# Side-chain swaps in an antibody against limonene-1,2-epoxide hydrolase

The starting design is an antibody Fv set against limonene-1,2-epoxide hydrolase from Mycobacteriaceae. Its structures and all binding effects described here come from computation, not experiment.

Target: MTSSELDTTANARTVETFLYALQDEDYDTVDAQLADNVLYQNYGYTTMRGRQRIMKLFRRGQGRMGFEVKLHRVAAEGNAVFTERTDALIFGPLRLQFWVVGVFEVHAGRITLWRDYFDAFDFFVKAPLRGLAGIFVPSLRPSL

Starting design: VH: EVQLQESGAELMKPGASVKISCKATGYDLFNHHMEWIKQRPGHSLEWIGEINNYSGKFYYNEKVKGKVTFTADASSNTAYMQLSSLTSEDSAVYYCARGKRHIEYWGQGTTLTVSS VL: DIELTQSPATLSVTPGDSVSLSCRASQSVNSYLHWYQQKSHESPRLLIKYVYFLMSGIPSRFSGSGSGTDFTLSINSVETEDFGVYFCQQGLGIPLTFGGGTKLDIK

Antibody residues carry H: (heavy) or L: (light) and are numbered sequentially along each chain; target residues have no prefix. The light chain lies along a helical face, with L:Tyr32 and L:Tyr50 against Tyr20 and hydrogen-bonded to Asp24. CDR-H3 meets the adjoining acidic stretch, where H:Lys100 pairs with Glu25 and H:His102 bonds to Asp26. Each candidate is compared with its parent, the best design so far.

## L:K49M + L:Y52A

This pair of swaps is strongly disfavored by the calculation. Framework residue L:Lys49 forms a salt bridge with Asp26 and a hydrogen bond to Thr29, while L:Tyr52 in CDR-L2 rests on Arg13. Methionine lacks the charge and alanine the ring, so either could be responsible. The candidate has no reliable pose.

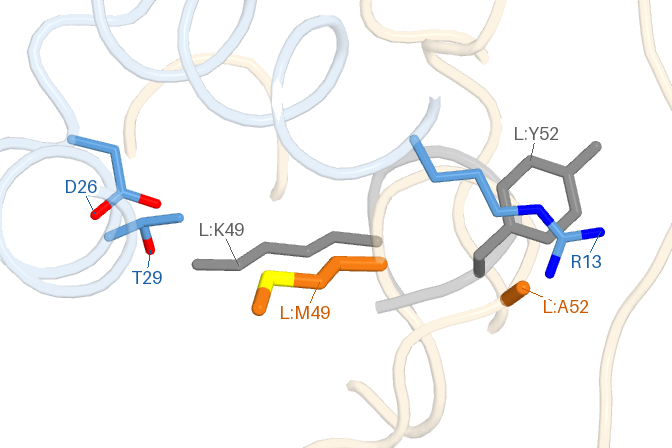
L:K49M + L:Y52A overlaid on the parent's pose near Arg13, Asp26 and Thr29, with old side chains gray, new ones orange and target residues blue. Throughout, dashed lines are the polar contacts of just the one model drawn; the description keeps to bonds found in a majority of the models.

## L:Y32F + L:Y50T

Replacing both tyrosines is computed to be highly unfavorable. Phenylalanine cannot make the hydrogen bonds from L:Tyr32 to Gln23 and Asp24, and threonine is probably too short to cover Tyr20 and Ala21 as L:Tyr50 does. No dependable pose emerges, and the two effects cannot be separated.

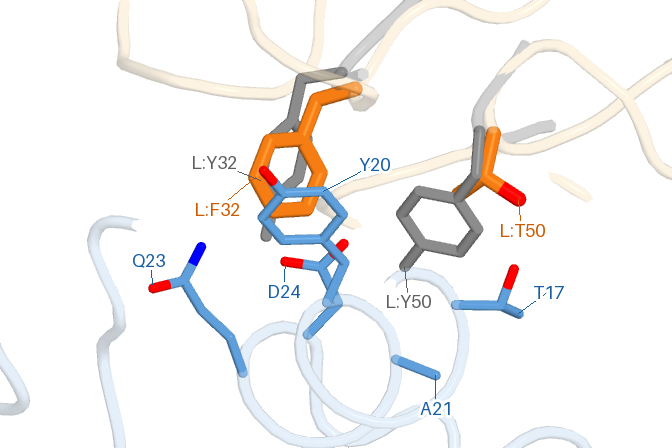
L:Y32F + L:Y50T overlaid on the parent's pose, with Thr17, Tyr20, Ala21, Gln23 and Asp24.

## H:S55F

This CDR-H2 swap is favored by the calculation. The serine has no stable contact, whereas phenylalanine lies against Phe91, Gly92 and Pro93, and neighboring H:Tyr54 gains Met65. Covering this nonpolar patch plausibly explains the gain. The candidate becomes the parent.

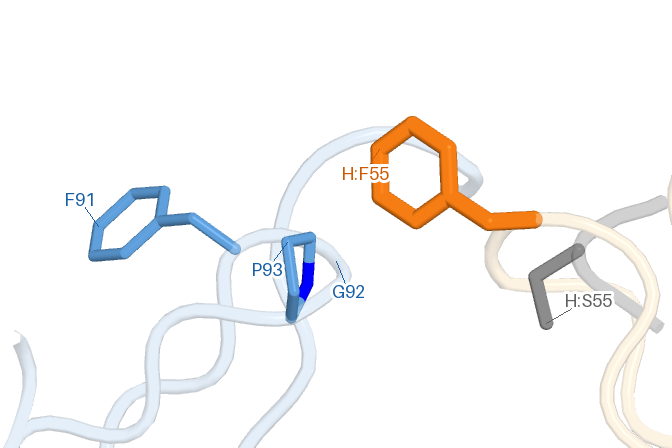
H:S55F beside Phe91, Gly92 and Pro93, with the old binder overlaid on the new pose.

## H:Y54L

Leucine here is computed to be neutral, and the parent stays. H:Tyr54 bonds to Glu25 and touches Gly63, Met65 and Gly66; leucine keeps only Gly63. The tyrosine's extra contacts apparently contribute little.

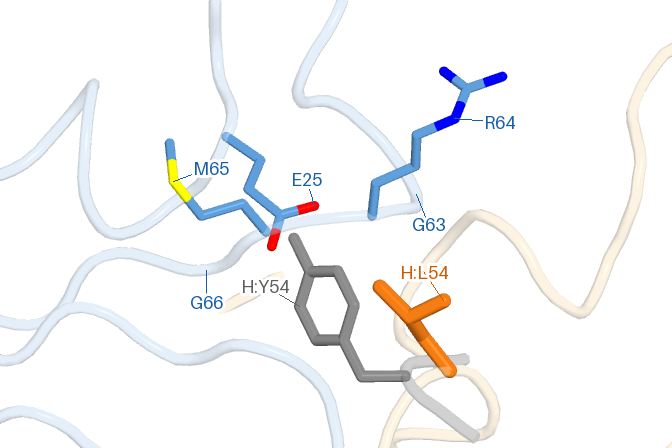
H:Y54L with Glu25 and the segment from Gly63 to Gly66.

## H:K100Q + L:S31Y

Together these swaps are heavily disfavored by the calculation. In the parent, H:Lys100 bonds to the Gln23 backbone and lies on Asp24, while L:Ser31 in CDR-L1 bonds to Glu16. Losing a positive charge near acidic residues or crowding the helix with a ring could each do harm, but the pose is too uncertain to tell.

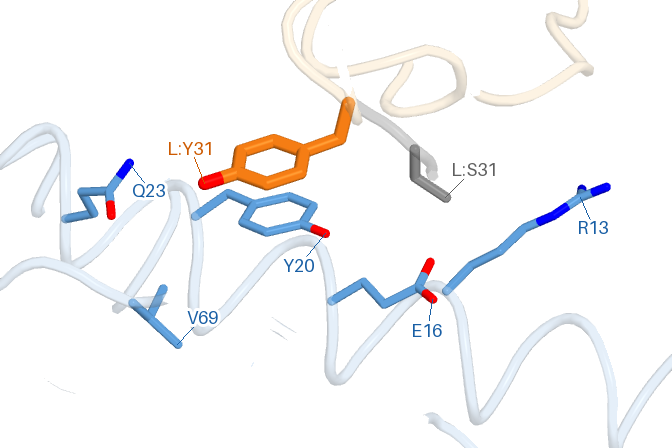
L:S31Y with Arg13, Glu16, Tyr20, Gln23 and Val69.

## H:F55Y

The calculation is indifferent to this added hydroxyl, so phenylalanine remains. Tyrosine keeps Gly92 and trades Phe91 and Pro93 for Arg64, including a bond to its backbone. H:His33 and H:Tyr54 lose their bonds to Glu25, so gains and losses may cancel.

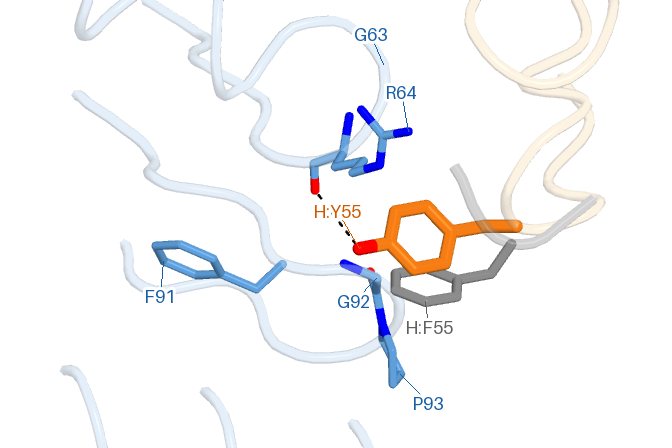
H:F55Y with Gly63, Arg64, Phe91, Gly92 and Pro93.

## H:R101T

This CDR-H3 swap is computed to be very unfavorable. The arginine only grazes Gln23 and Asp24, so direct contacts do not explain why the candidate lacks a credible pose. Arginine may help through its charge near the acidic stretch or by shaping the loop.

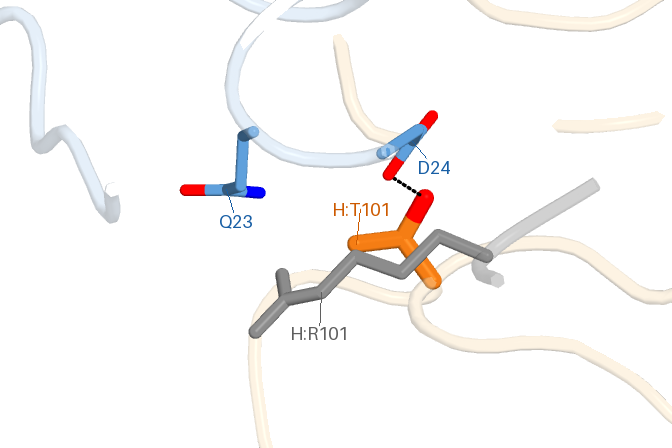
H:R101T beside Gln23 and Asp24.

## L:K49H + L:Y50N

The calculation strongly disfavors this combination. Histidine is shorter than lysine and mostly uncharged, a poor replacement in the salt bridge to Asp26. Asparagine lacks the ring that spans Thr17, Tyr20, Ala21 and Thr29. Either loss could account for the absence of a settled pose.

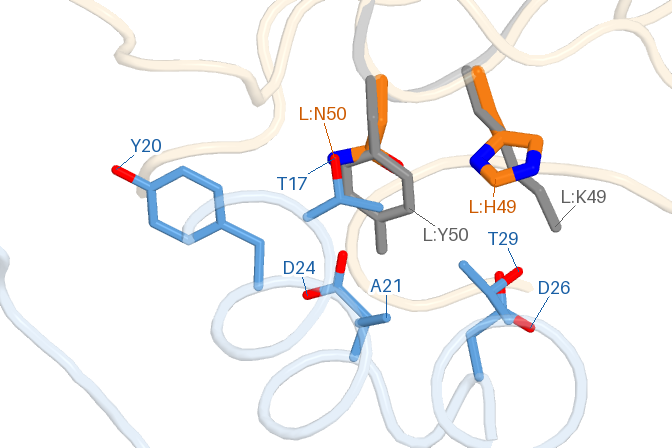
L:K49H + L:Y50N overlaid on the parent's pose, with Thr17, Tyr20, Ala21, Asp24, Asp26 and Thr29.

## H:N31R + L:Y50N

This candidate is computed to be markedly unfavorable. The antibody sits differently, and L:Asn50 has no lasting contact. In CDR-H1, where asparagine brushed Gln62, the new arginine meets Arg13, a like charge. Both repulsion and the missing ring may contribute.

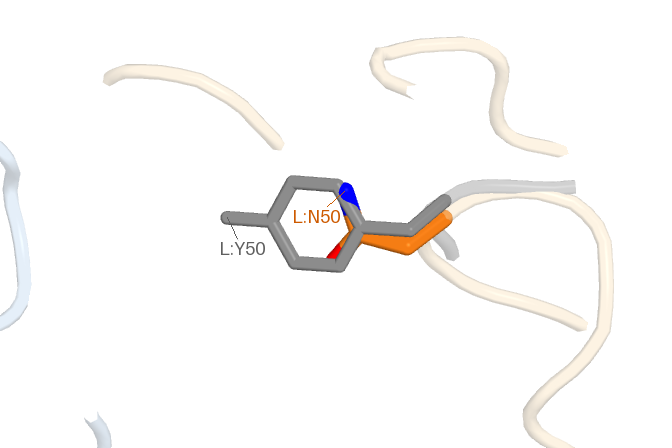
L:Y50N with the old binder overlaid on the new pose and no target residue close enough to draw.

## H:K100H

Histidine at this position is sharply disfavored by the calculation. It still touches Asp24 but loses lysine's bond to the Gln23 backbone, and contacts with Met65, Pro93 and Tyr20 lapse elsewhere. The acidic stretch seems to need lysine's reach and charge.

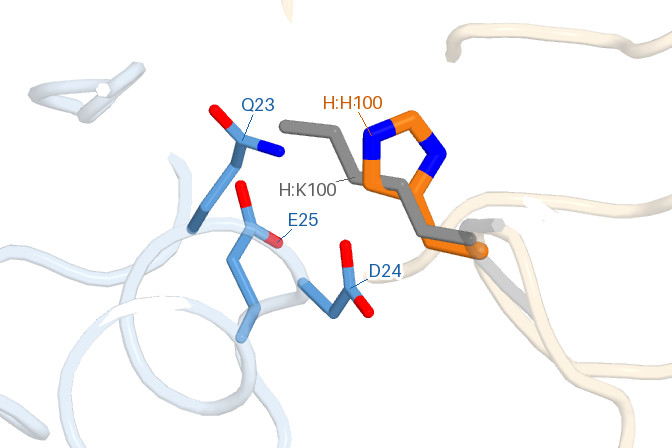
H:K100H with Gln23, Asp24 and Glu25.

## L:S31N

This swap is neither favored nor disfavored by the calculation and is not kept. Asparagine exchanges serine's bonds to Glu16 for one to Thr17 and leans on Tyr20. Bonding to Glu16 therefore appears dispensable.

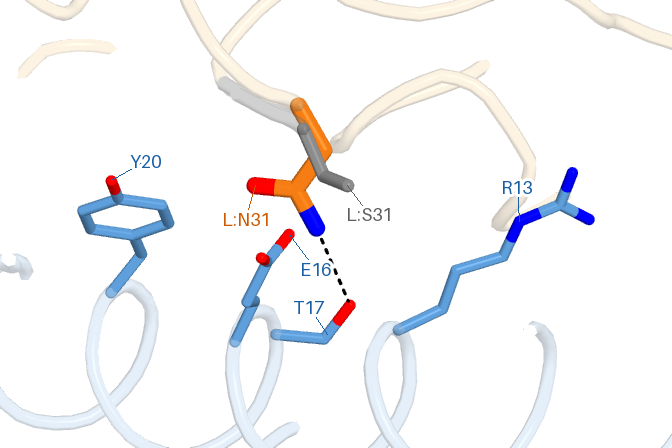
L:S31N with Arg13, Glu16, Thr17 and Tyr20.

## L:Y50E + L:L92R

These two charged replacements are computed to be deeply unfavorable. The parent's tyrosine and CDR-L3 leucine both rest on Tyr20, but the candidate shifts to another pose. L:Glu50 pairs with Arg141 while lying near the like-charged Glu68, and L:Arg92 pairs with Glu25. The new salt bridges apparently cannot replace the packing on the helix.

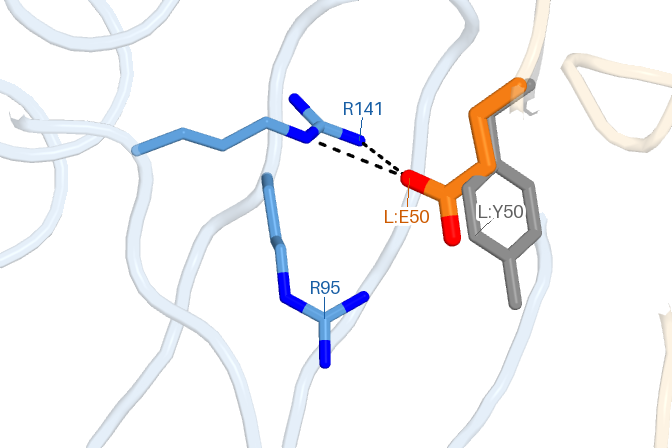
L:Y50E near Arg95 and Arg141, with the old binder overlaid on the new pose.

## H:F58S + L:S31I

This pair is favored by the calculation and is carried forward. Isoleucine gives up the bonds to Glu16 and fits against Glu16, Thr17 and Tyr20. Position H:58 in CDR-H2 has no persistent contact before or after, yet the heavy chain gains bonds from H:Asn31 to Arg64 and from H:Asn52 to the Gly63 backbone, while H:Tyr54 loses several contacts. Nonpolar packing on the helix is a plausible cause, but neither swap is tested alone.

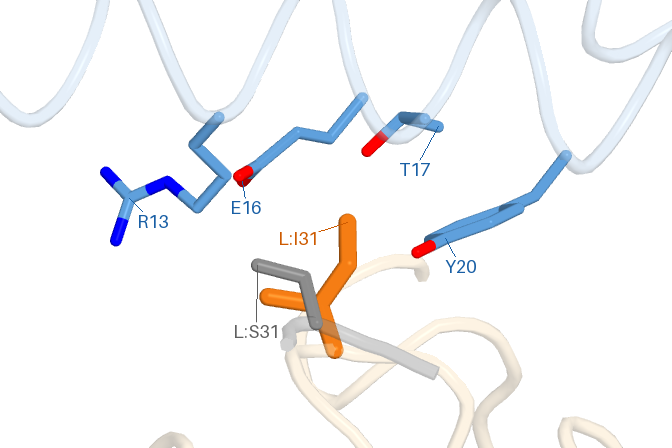
L:S31I with Arg13, Glu16, Thr17 and Tyr20.

## H:K100Q

On its own, this swap is computed to be strongly unfavorable. In the current parent, lysine forms a salt bridge with Glu25 as well as bonding to the Gln23 backbone. Glutamine keeps only the contact with Asp24. As with histidine, a polar side chain seems insufficient without the positive charge.

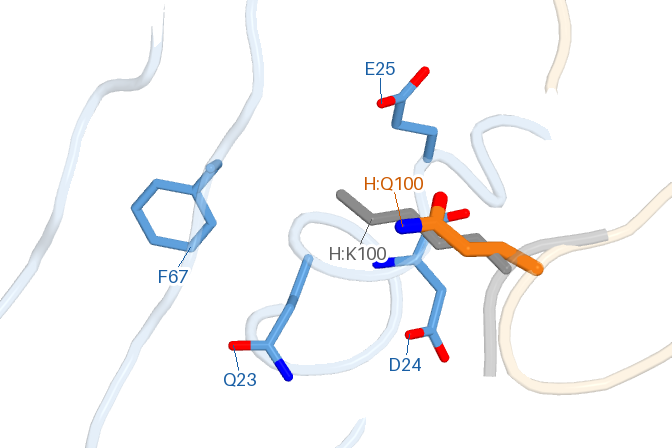
H:K100Q with Gln23, Asp24, Glu25 and Phe67.

## H:H102S

Serine here leaves the computed outcome essentially unchanged, and histidine is retained. The bond to Asp26 disappears, and serine scarcely reaches Asp24. A new bond from L:Tyr50 to the Ala21 backbone may compensate.

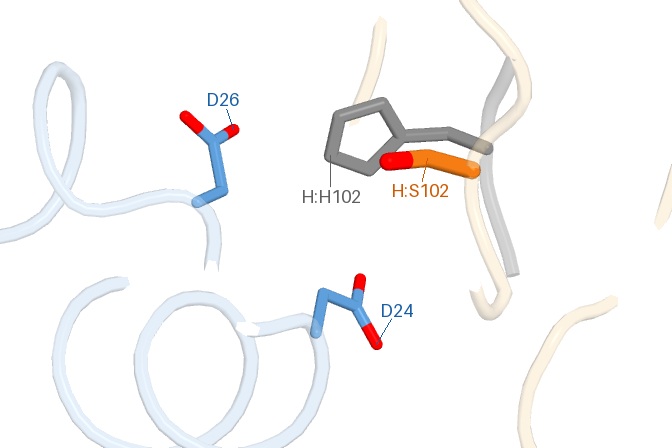
H:H102S beside Asp24 and Asp26.

## H:N31D + H:Y54L

The calculation finds this pair level with the parent, which stays. Aspartate turns the hydrogen bond with Arg64 into a salt bridge, and leucine lies on Arg64 as tyrosine did. The added charge may gain little because it must shed water to pair.

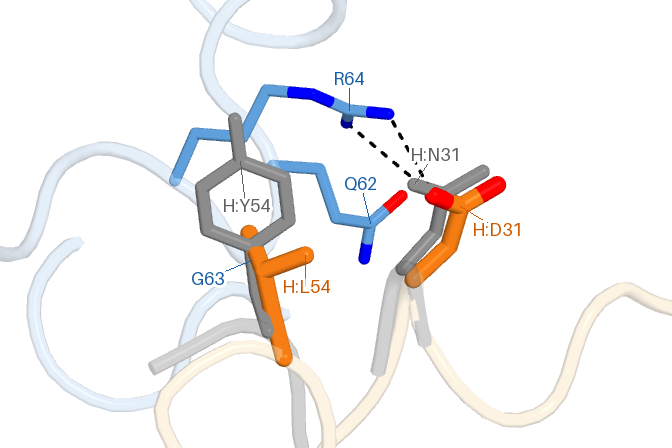
H:N31D + H:Y54L with Gln62, Gly63 and Arg64.

## L:Y32S

This CDR-L1 swap is computed to be favorable and is kept. Serine gives up tyrosine's bonds to Gln23 and Asp24 and only skims Tyr20, while H:Arg101 settles against Asp24 and L:Phe53 leaves Thr29. The contacts do not readily explain the gain, though removing the ring may make room for CDR-H3. The result also suggests that L:Y50T was the costlier partner of L:Y32F.

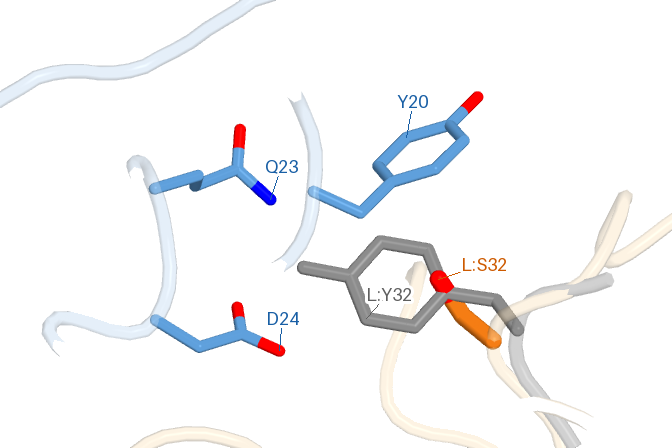
L:Y32S with Tyr20, Gln23 and Asp24.

## The resulting design

The best design carries H:S55F + H:F58S + L:S31I + L:Y32S. The calculation strongly favors it over the start and models its interface with confidence.

Final design: VH: EVQLQESGAELMKPGASVKISCKATGYDLFNHHMEWIKQRPGHSLEWIGEINNYFGKSYYNEKVKGKVTFTADASSNTAYMQLSSLTSEDSAVYYCARGKRHIEYWGQGTTLTVSS VL: DIELTQSPATLSVTPGDSVSLSCRASQSVNISLHWYQQKSHESPRLLIKYVYFLMSGIPSRFSGSGSGTDFTLSINSVETEDFGVYFCQQGLGIPLTFGGGTKLDIK

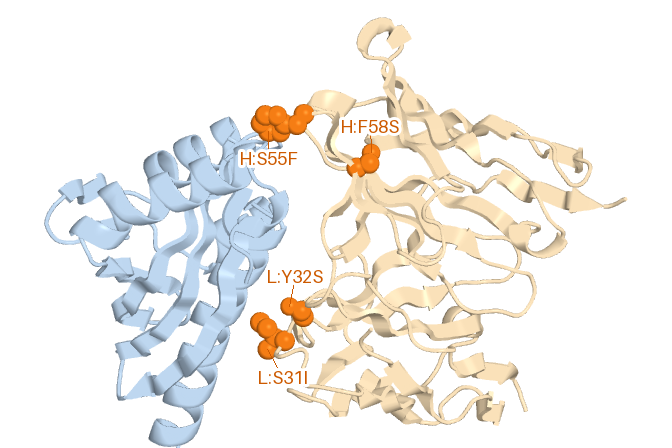
The final complex, with the target pale blue, the binder pale orange and side chains that differ from the start as orange spheres.

## What the target asks of a binder

At the acidic stretch from Asp24 to Asp26, the predictions favor long, positively charged side chains. Single swaps support keeping H:Lys100 and H:Arg101. L:Lys49 fits the same pattern, though it is only changed in pairs.

On the helix around Tyr20, they favor ring and aliphatic packing from L:Tyr50, L:Ile31 and L:Leu92, with a small residue at L:32. Every candidate lacking L:Tyr50 is strongly disfavored, although each carries a second swap. Near Arg64 and Gly92, an aromatic residue at H:55 is preferred to serine, while H:54 and H:102 tolerate the smaller replacements tried.

The predictions argue against removing positive charge from CDR-H3 or placing charged residues at both L:50 and L:92. They also caution against judging a swap by hydrogen bonds alone, since several are lost here at no computed cost.